The target is a cyclic nucleotide-binding domain-containing protein from Alphaproteobacteria.

Target sequence: MALDDDIRILSAVRLFESFTEEQLRLLAFGAETTSLQADHKLYREDDQADCAYIVVSGRIVLYREQDGARVPIGTAGPGTMLSELALIADTNRLTSASAEIDSEVLRLSRKMFHRILEEYPDIAVHLHQRISEDFLAMIRRIEELAPRFDD

Starting minibinder sequence: MTKKKAKEKILEPAAKFLQEMQFEYQSLIESFPSAKSDEERRAIKKAAKKLVKIIRRHFGRDFKKLWERASQ

Here is the predicted structure of the unmutated complex.
């Protein structure tokens, strides 16, 4: 995988939208590429997450397991980031994830991301903005549902 | 340097809390179409109002105000 291709993919990720080319290059340099055959399990629900993944190619299915059966939650295609909050904090996987077809992902570890944060403290401002937007969006979504509850 | 460290210590708990709220929010969204009684629907409505209150309190008091102080 060429470094310039990784930089291009990373630049499209919402969490990184305000990152400079130098910052994206450091992310790409620190990223680990992993090839997944169809049906390969990337991670399990409730595992401790020490990294995030970005889909480069293919398709990742997100699911929960109930009584030995897979319950689909969603899919992730190229450019989608999985478990992005794991870059910021010690969090758990909310679903299981596996490759539906042959796929390729970039792995970004929390350790590597935190070293970039130390070198570029202004990134913390961008992360604060992204987290703030997510809180407000969640409030707005719930409030939009409230009239439906009155019916 | 101290301000940089303080900001990082604000972001980590906020990310953990955000993930917890994402889980609670998703559960709420999934539960509403499957509610079978007026009692269940009222309980979901009450849970939604409580969730908004929890998110607003954390966002305003813990996240926003602490960040502003760390930025001064």

All structures and effects on binding described here were computed, not measured.

## Variant 1: Ala14 and Lys45

The binder's alanine 14 and lysine 45 were both changed to tryptophan. Ala14 had grazed target Ile131 and Phe135, while Lys45 had formed a salt bridge with Asp150. Recognition was predicted to deteriorate sharply. In a shifted pose, Trp14 met target Ile131 and Trp45 met Ala146, while binder Leu11 left its original partners. Added bulk or the lost charge pair may have been responsible.

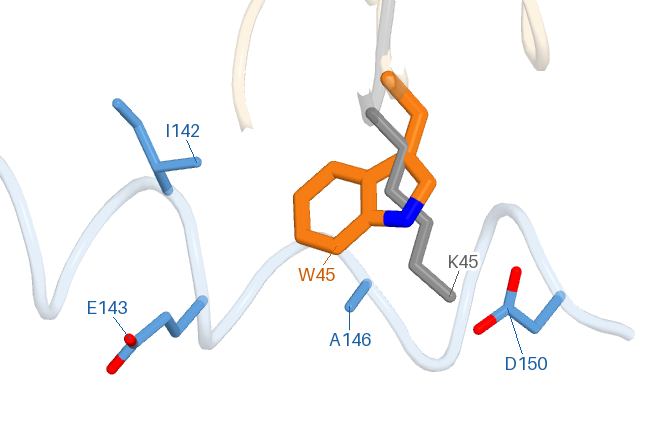
Lysine 45 (gray, old binder overlaid on the new pose) to tryptophan (orange), with target Ile142, Glu143, Ala146 and Asp150 in blue. In every panel, a dashed line is a polar contact in that particular model; the text counts only contacts that most of the models share.

## Variant 2: Leu11 and Arg56

Again from the starting design, leucine 11 went to phenylalanine and arginine 56 to tryptophan. Leu11 had rested against target Ala124, Leu127 and His128; Arg56 had touched Ile139 and paired with Glu143. In the model, the binder appeared to bind far less tightly. It could not be placed reliably, so the contacts offered no explanation.

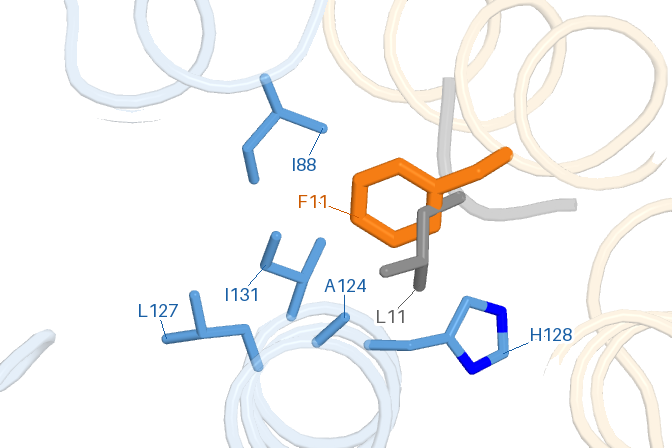
Leucine 11 to phenylalanine, with target Ala124, Leu127 and His128.

## Variant 3: Ala48

Changing alanine 48 to glycine removed a methyl group that had brushed target Ile142. Binding was expected to decrease relative to the parent. Binder Glu30 gained a salt bridge with target Arg64, but binder Phe63 lost target Phe135. Flexible glycine may have loosened the second helix.

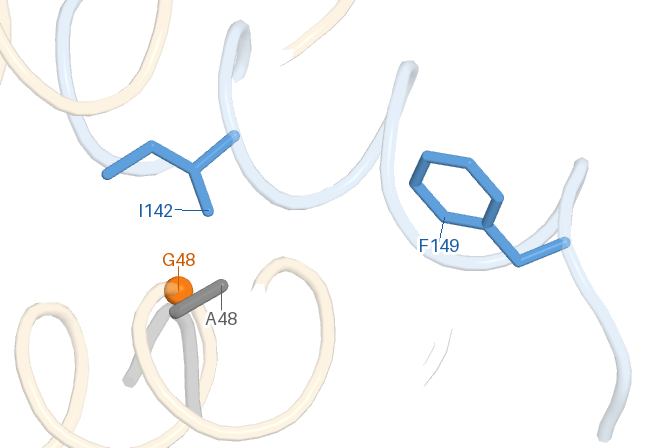
Alanine 48 to glycine, with target Ile142 and Phe149.

## Variant 4: Phe23 and Phe32

Phenylalanine 23 to methionine was combined with phenylalanine 32 to methionine. The first ring had lain against target Arg64 and Leu94, the second against Phe149. Recognition was predicted to improve, and this variant became the parent.

Met23 kept target Leu94, and Met32 reached Leu145. Binder Ala14 and Gln22 gained packing against target Phe135 and Leu94 respectively, and binder Glu30 paired with target Arg64. Flexible hydrophobic side chains perhaps let the first helix settle better, though neither mutation was tested alone.

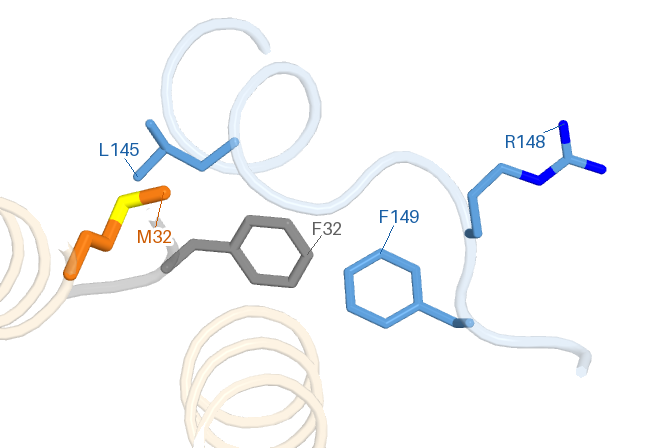
Phenylalanine 32 to methionine, with target Leu145, Arg148 and Phe149.

## Variant 5: Ala48 and Phe59

Alanine 48 went to tryptophan and phenylalanine 59 to isoleucine. Ala48 had skimmed target Ile142 and Ala146, while Phe59 had covered Ser132, Phe135 and Leu136. The modelled binder appeared to hold less tightly. Trp48 reached target Ile142 and Phe149, but Ile59 lost Ser132, and binder Ile29 and Met32 came off target Leu145. The new packing apparently did not repay these losses.

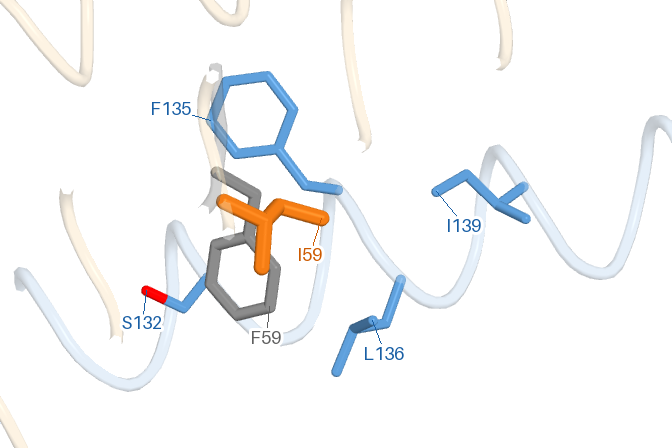
Phenylalanine 59 to isoleucine, with target Ser132, Phe135 and Leu136.

## Variant 6: Ile55

Isoleucine 55 to valine shortened a side chain lying against target Phe135 and Ile139. Binding was expected to stay about level with the parent, which was retained. Valine kept both contacts and added Met138, suggesting that either branched hydrophobic residue could serve this patch.

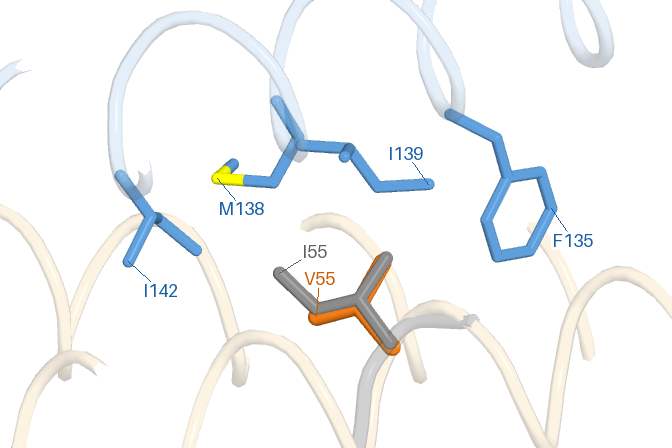
Isoleucine 55 to valine, with target Phe135, Met138 and Ile139.

## Variant 7: Leu18 and Gln19

Leucine 18 went to glutamine and glutamine 19 to asparagine. Leu18 had touched target Leu85, Asp134 and Phe135; Gln19 had touched Thr91 and Leu94 and hydrogen-bonded to the Asn92 backbone. Predicted recognition deteriorated greatly.

Gln18 contacted target Leu85, Ile131 and Phe135 and hydrogen-bonded to Asp134. The shorter Asn19 kept the backbone bond but lost Leu94, and binder Ala14, Ile29 and Lys45 also lost packing. Reduced reach at position 19 may have mattered, but its effect was not isolated.

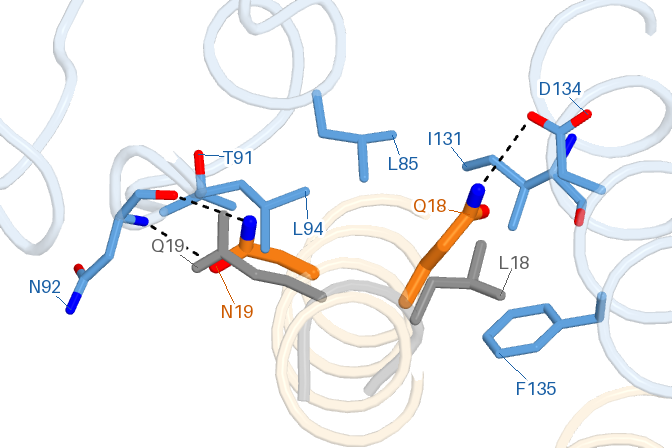
Leucine 18 to glutamine and glutamine 19 to asparagine, with target Leu85, Asn92, Leu94 and Asp134.

## Variant 8: Lys64

Lysine 64, which had no consistent target contact, was changed to glutamine. The binder appeared to bind more tightly in the prediction, and the mutation joined the two methionines in the parent. Gln64 formed a hydrogen bond with target His128. A neutral amide, able to donate or accept such bonds, plausibly suited histidine better than a positive charge did.

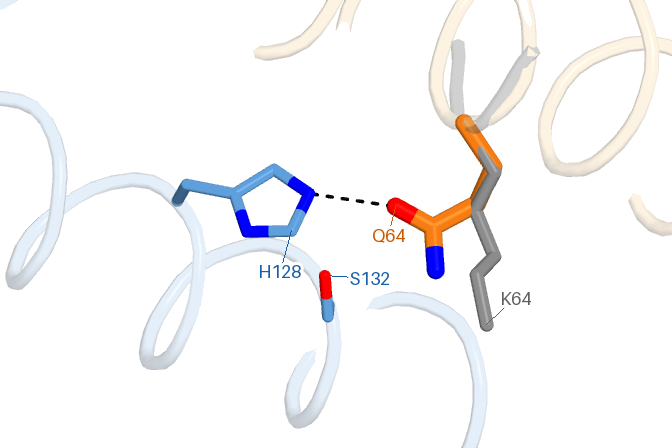
Lysine 64 to glutamine, with target His128 and Ser132.

## Variant 9: Ala14

Alanine 14 to glycine removed the methyl group resting on target Phe135. Binding was expected to fall far below the parent's. Gly14 made no lasting contact, binder Tyr25 lost target Leu145, and the Gln64 hydrogen bond disappeared. Alanine probably provided both a snug fit and helix stability.

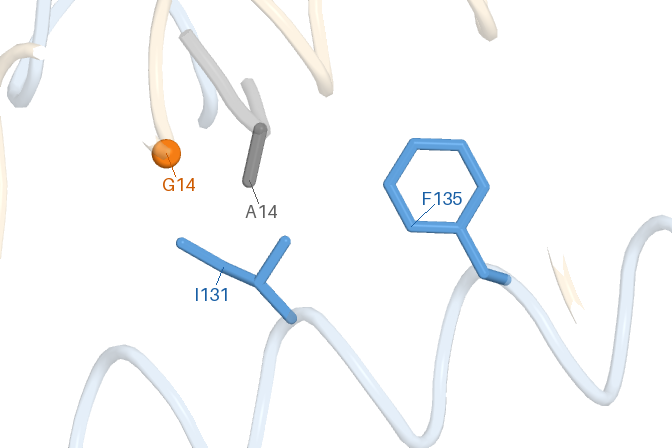
Alanine 14 to glycine, with target Ile131 and Phe135.

## Variant 10: Lys7 and Ile55

Lysine 7 to methionine accompanied isoleucine 55 to valine. Lys7 had only grazed target Val125, while Ile55 had contacted Phe135 and Ile139. Recognition was predicted to suffer badly.

Val55 kept its partners and Met7 found target Leu117, Pro121 and Ala124, but binder Ala14, Gln22 and Tyr25 each lost a contact. Since valine had been tolerated in an earlier parent, Met7 was the likelier cause, perhaps by drawing the first helix out of position.

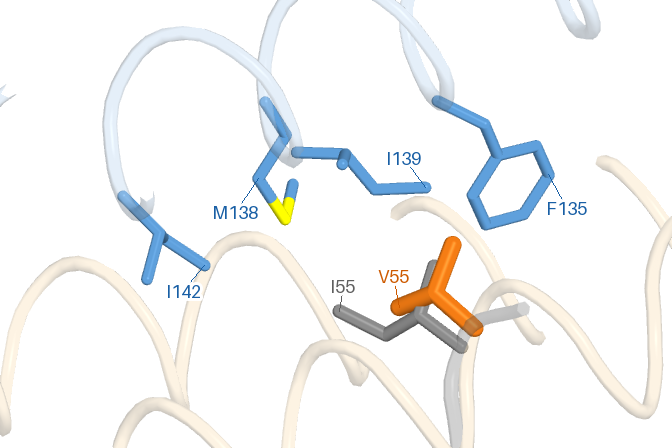
Isoleucine 55 to valine, with target Phe135, Met138, Ile139 and Ile142.

## Variant 11: Leu11

Leucine 11, nestled among target Ala124, Leu127, His128 and Ile131, was changed to arginine. Computed binding appeared much weaker. No dependable pose emerged, but a long, charged side chain would likely fit poorly in this mostly nonpolar site.

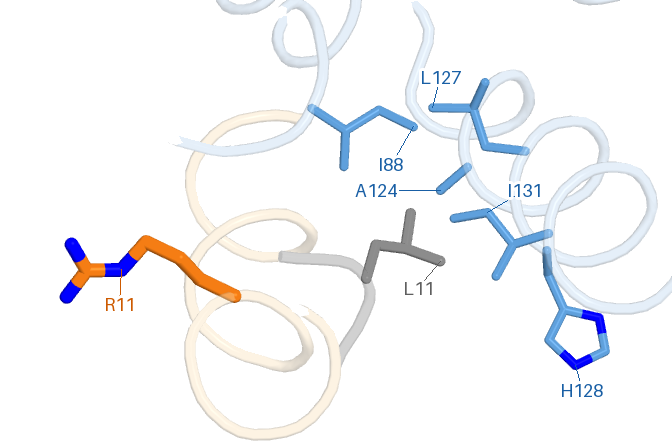
Leucine 11 to arginine, overlaid on the parent's pose, with target Ala124, Leu127, His128 and Ile131.

## Variant 12: Glu12 and Lys49

Glutamate 12 went to isoleucine and lysine 49 to phenylalanine. Glu12 had touched target Ala89, and Lys49 had no regular partner. Expected binding stayed about level, and neither mutation was kept. Ile12 added target Ile88, while Phe49 remained unengaged, so the extra hydrophobic surface seemed to contribute little.

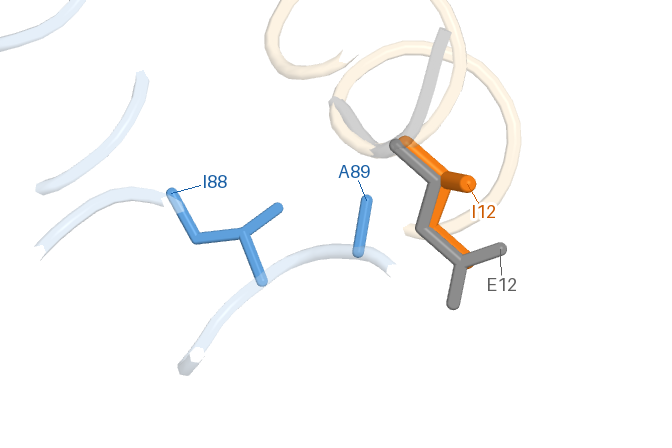
Glutamate 12 to isoleucine, with target Ile88 and Ala89.

## Variant 13: Gln22

Glutamine 22, which had lain against target Leu94 and Met138, was changed to proline. Recognition was predicted to worsen steeply, and the binder's placement became uncertain. Proline lacks a backbone amide hydrogen and probably disrupted the first helix.

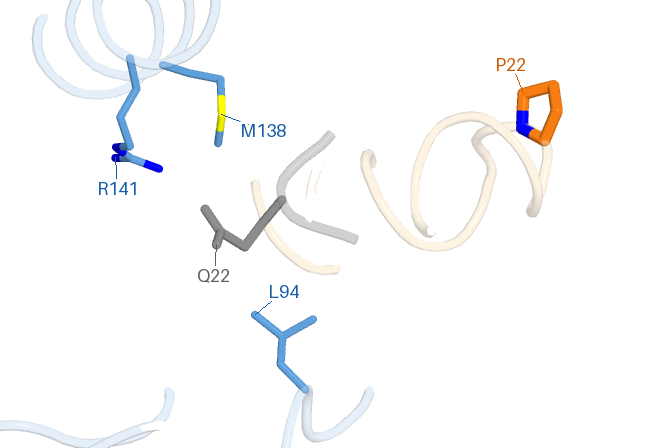
Glutamine 22 to proline, overlaid on the parent's pose, with target Leu94, Met138 and Arg141.

## Variant 14: Ala14 and Gln22

Alanine 14 to glycine was paired with glutamine 22 to aspartate. Ala14 had touched target Phe135, and Gln22 had touched Leu94 and Met138. The modelled binder appeared to bind far less tightly and had no reliable pose. Glycine alone had already been very costly, so aspartate's share could not be judged.

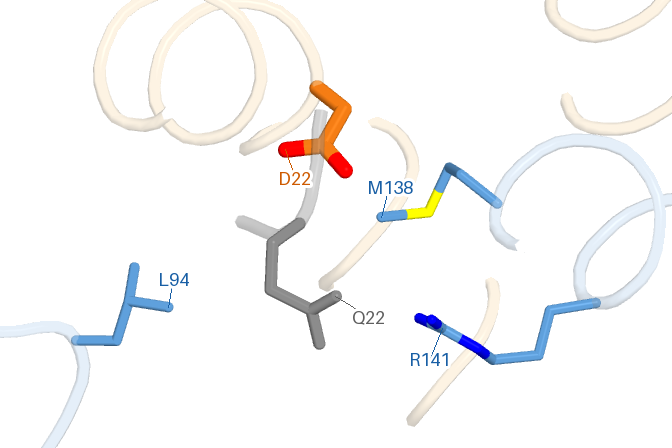
Glutamine 22 to aspartate, overlaid on the parent's pose, with target Leu94, Met138 and Arg141.

## Variant 15: Lys4 and Leu18

Lysine 4 went to leucine and leucine 18 to glutamate. Lys4 had contacted target Pro121, and Leu18 had contacted Asp134 and Phe135. Binding was expected to remain about level, leaving the parent in place. Leu4 added target Leu117 and Glu118. Glu18 added Leu85 but brought its negative charge close to Asp134. The extra packing may have offset that repulsion.

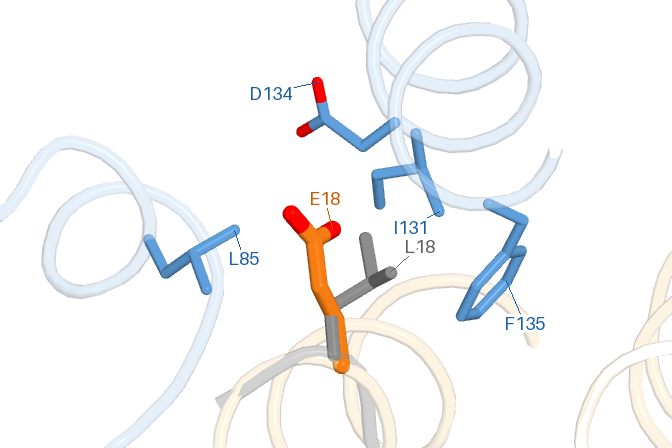
Leucine 18 to glutamate, with target Leu85, Asp134 and Phe135.

## Variant 16: Val52

Valine 52 to alanine trimmed a side chain resting on target Ile142. Predicted recognition continued essentially unaltered, and the mutation was not adopted. Ala52 only brushed target Ile139, Ile142 and Glu143, while binder Gln19 gained a hydrogen bond to target Thr91. Valine's packing therefore seemed dispensable.

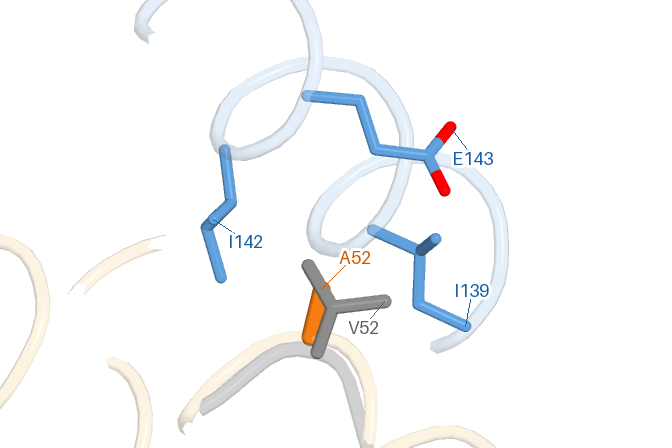
Valine 52 to alanine, with target Ile139, Ile142 and Glu143.

## The resulting design

Variant 8 was the best overall, with predicted binding far better than at the start. It carried phenylalanine 23 to methionine, phenylalanine 32 to methionine and lysine 64 to glutamine.

Final sequence: MTKKKAKEKILEPAAKFLQEMQMEYQSLIESMPSAKSDEERRAIKKAAKKLVKIIRRHFGRDFQKLWERASQ

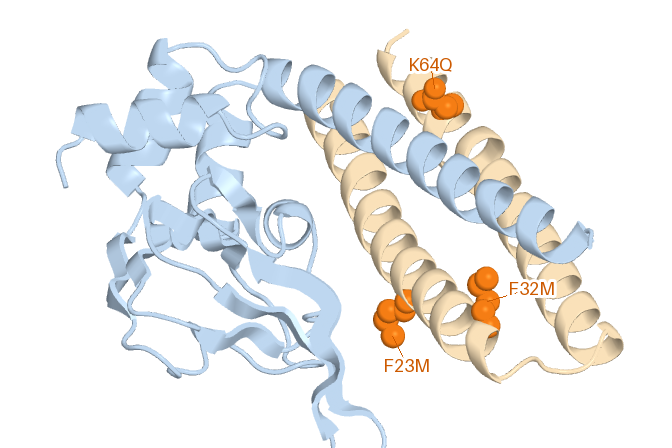
The final complex, with the target pale blue, the binder pale orange and the mutated side chains as orange spheres.

## What the target wants

The predictions favored two intact helices covering a largely hydrophobic surface around target Phe135. On the binder's first helix, they favored leucine at 11, a small alanine at 14, and methionines at 23 and 32 as a pair, with Gln19 and Gln22 reaching target Leu94. On the second, Ile55, Phe59, Phe63 and Trp67 supplied nonpolar packing, and a neutral amide at 64 suited target His128. Binder Glu30, Lys45 and Arg56 complemented target Arg64, Asp150 and Glu143, although no salt bridge was tested alone.

Smaller hydrophobic residues were tolerated at 52 and 55, as was glutamate at 18 alongside leucine at 4. The predictions argued against glycine at 14 or 48, proline at 22 and arginine at 11. Large aromatics at 11, 14, 45, 48 and 56 appeared only in losing double mutants and remain suspect. New hydrophobic contacts alone did not ensure better predicted binding, particularly when existing packing was lost.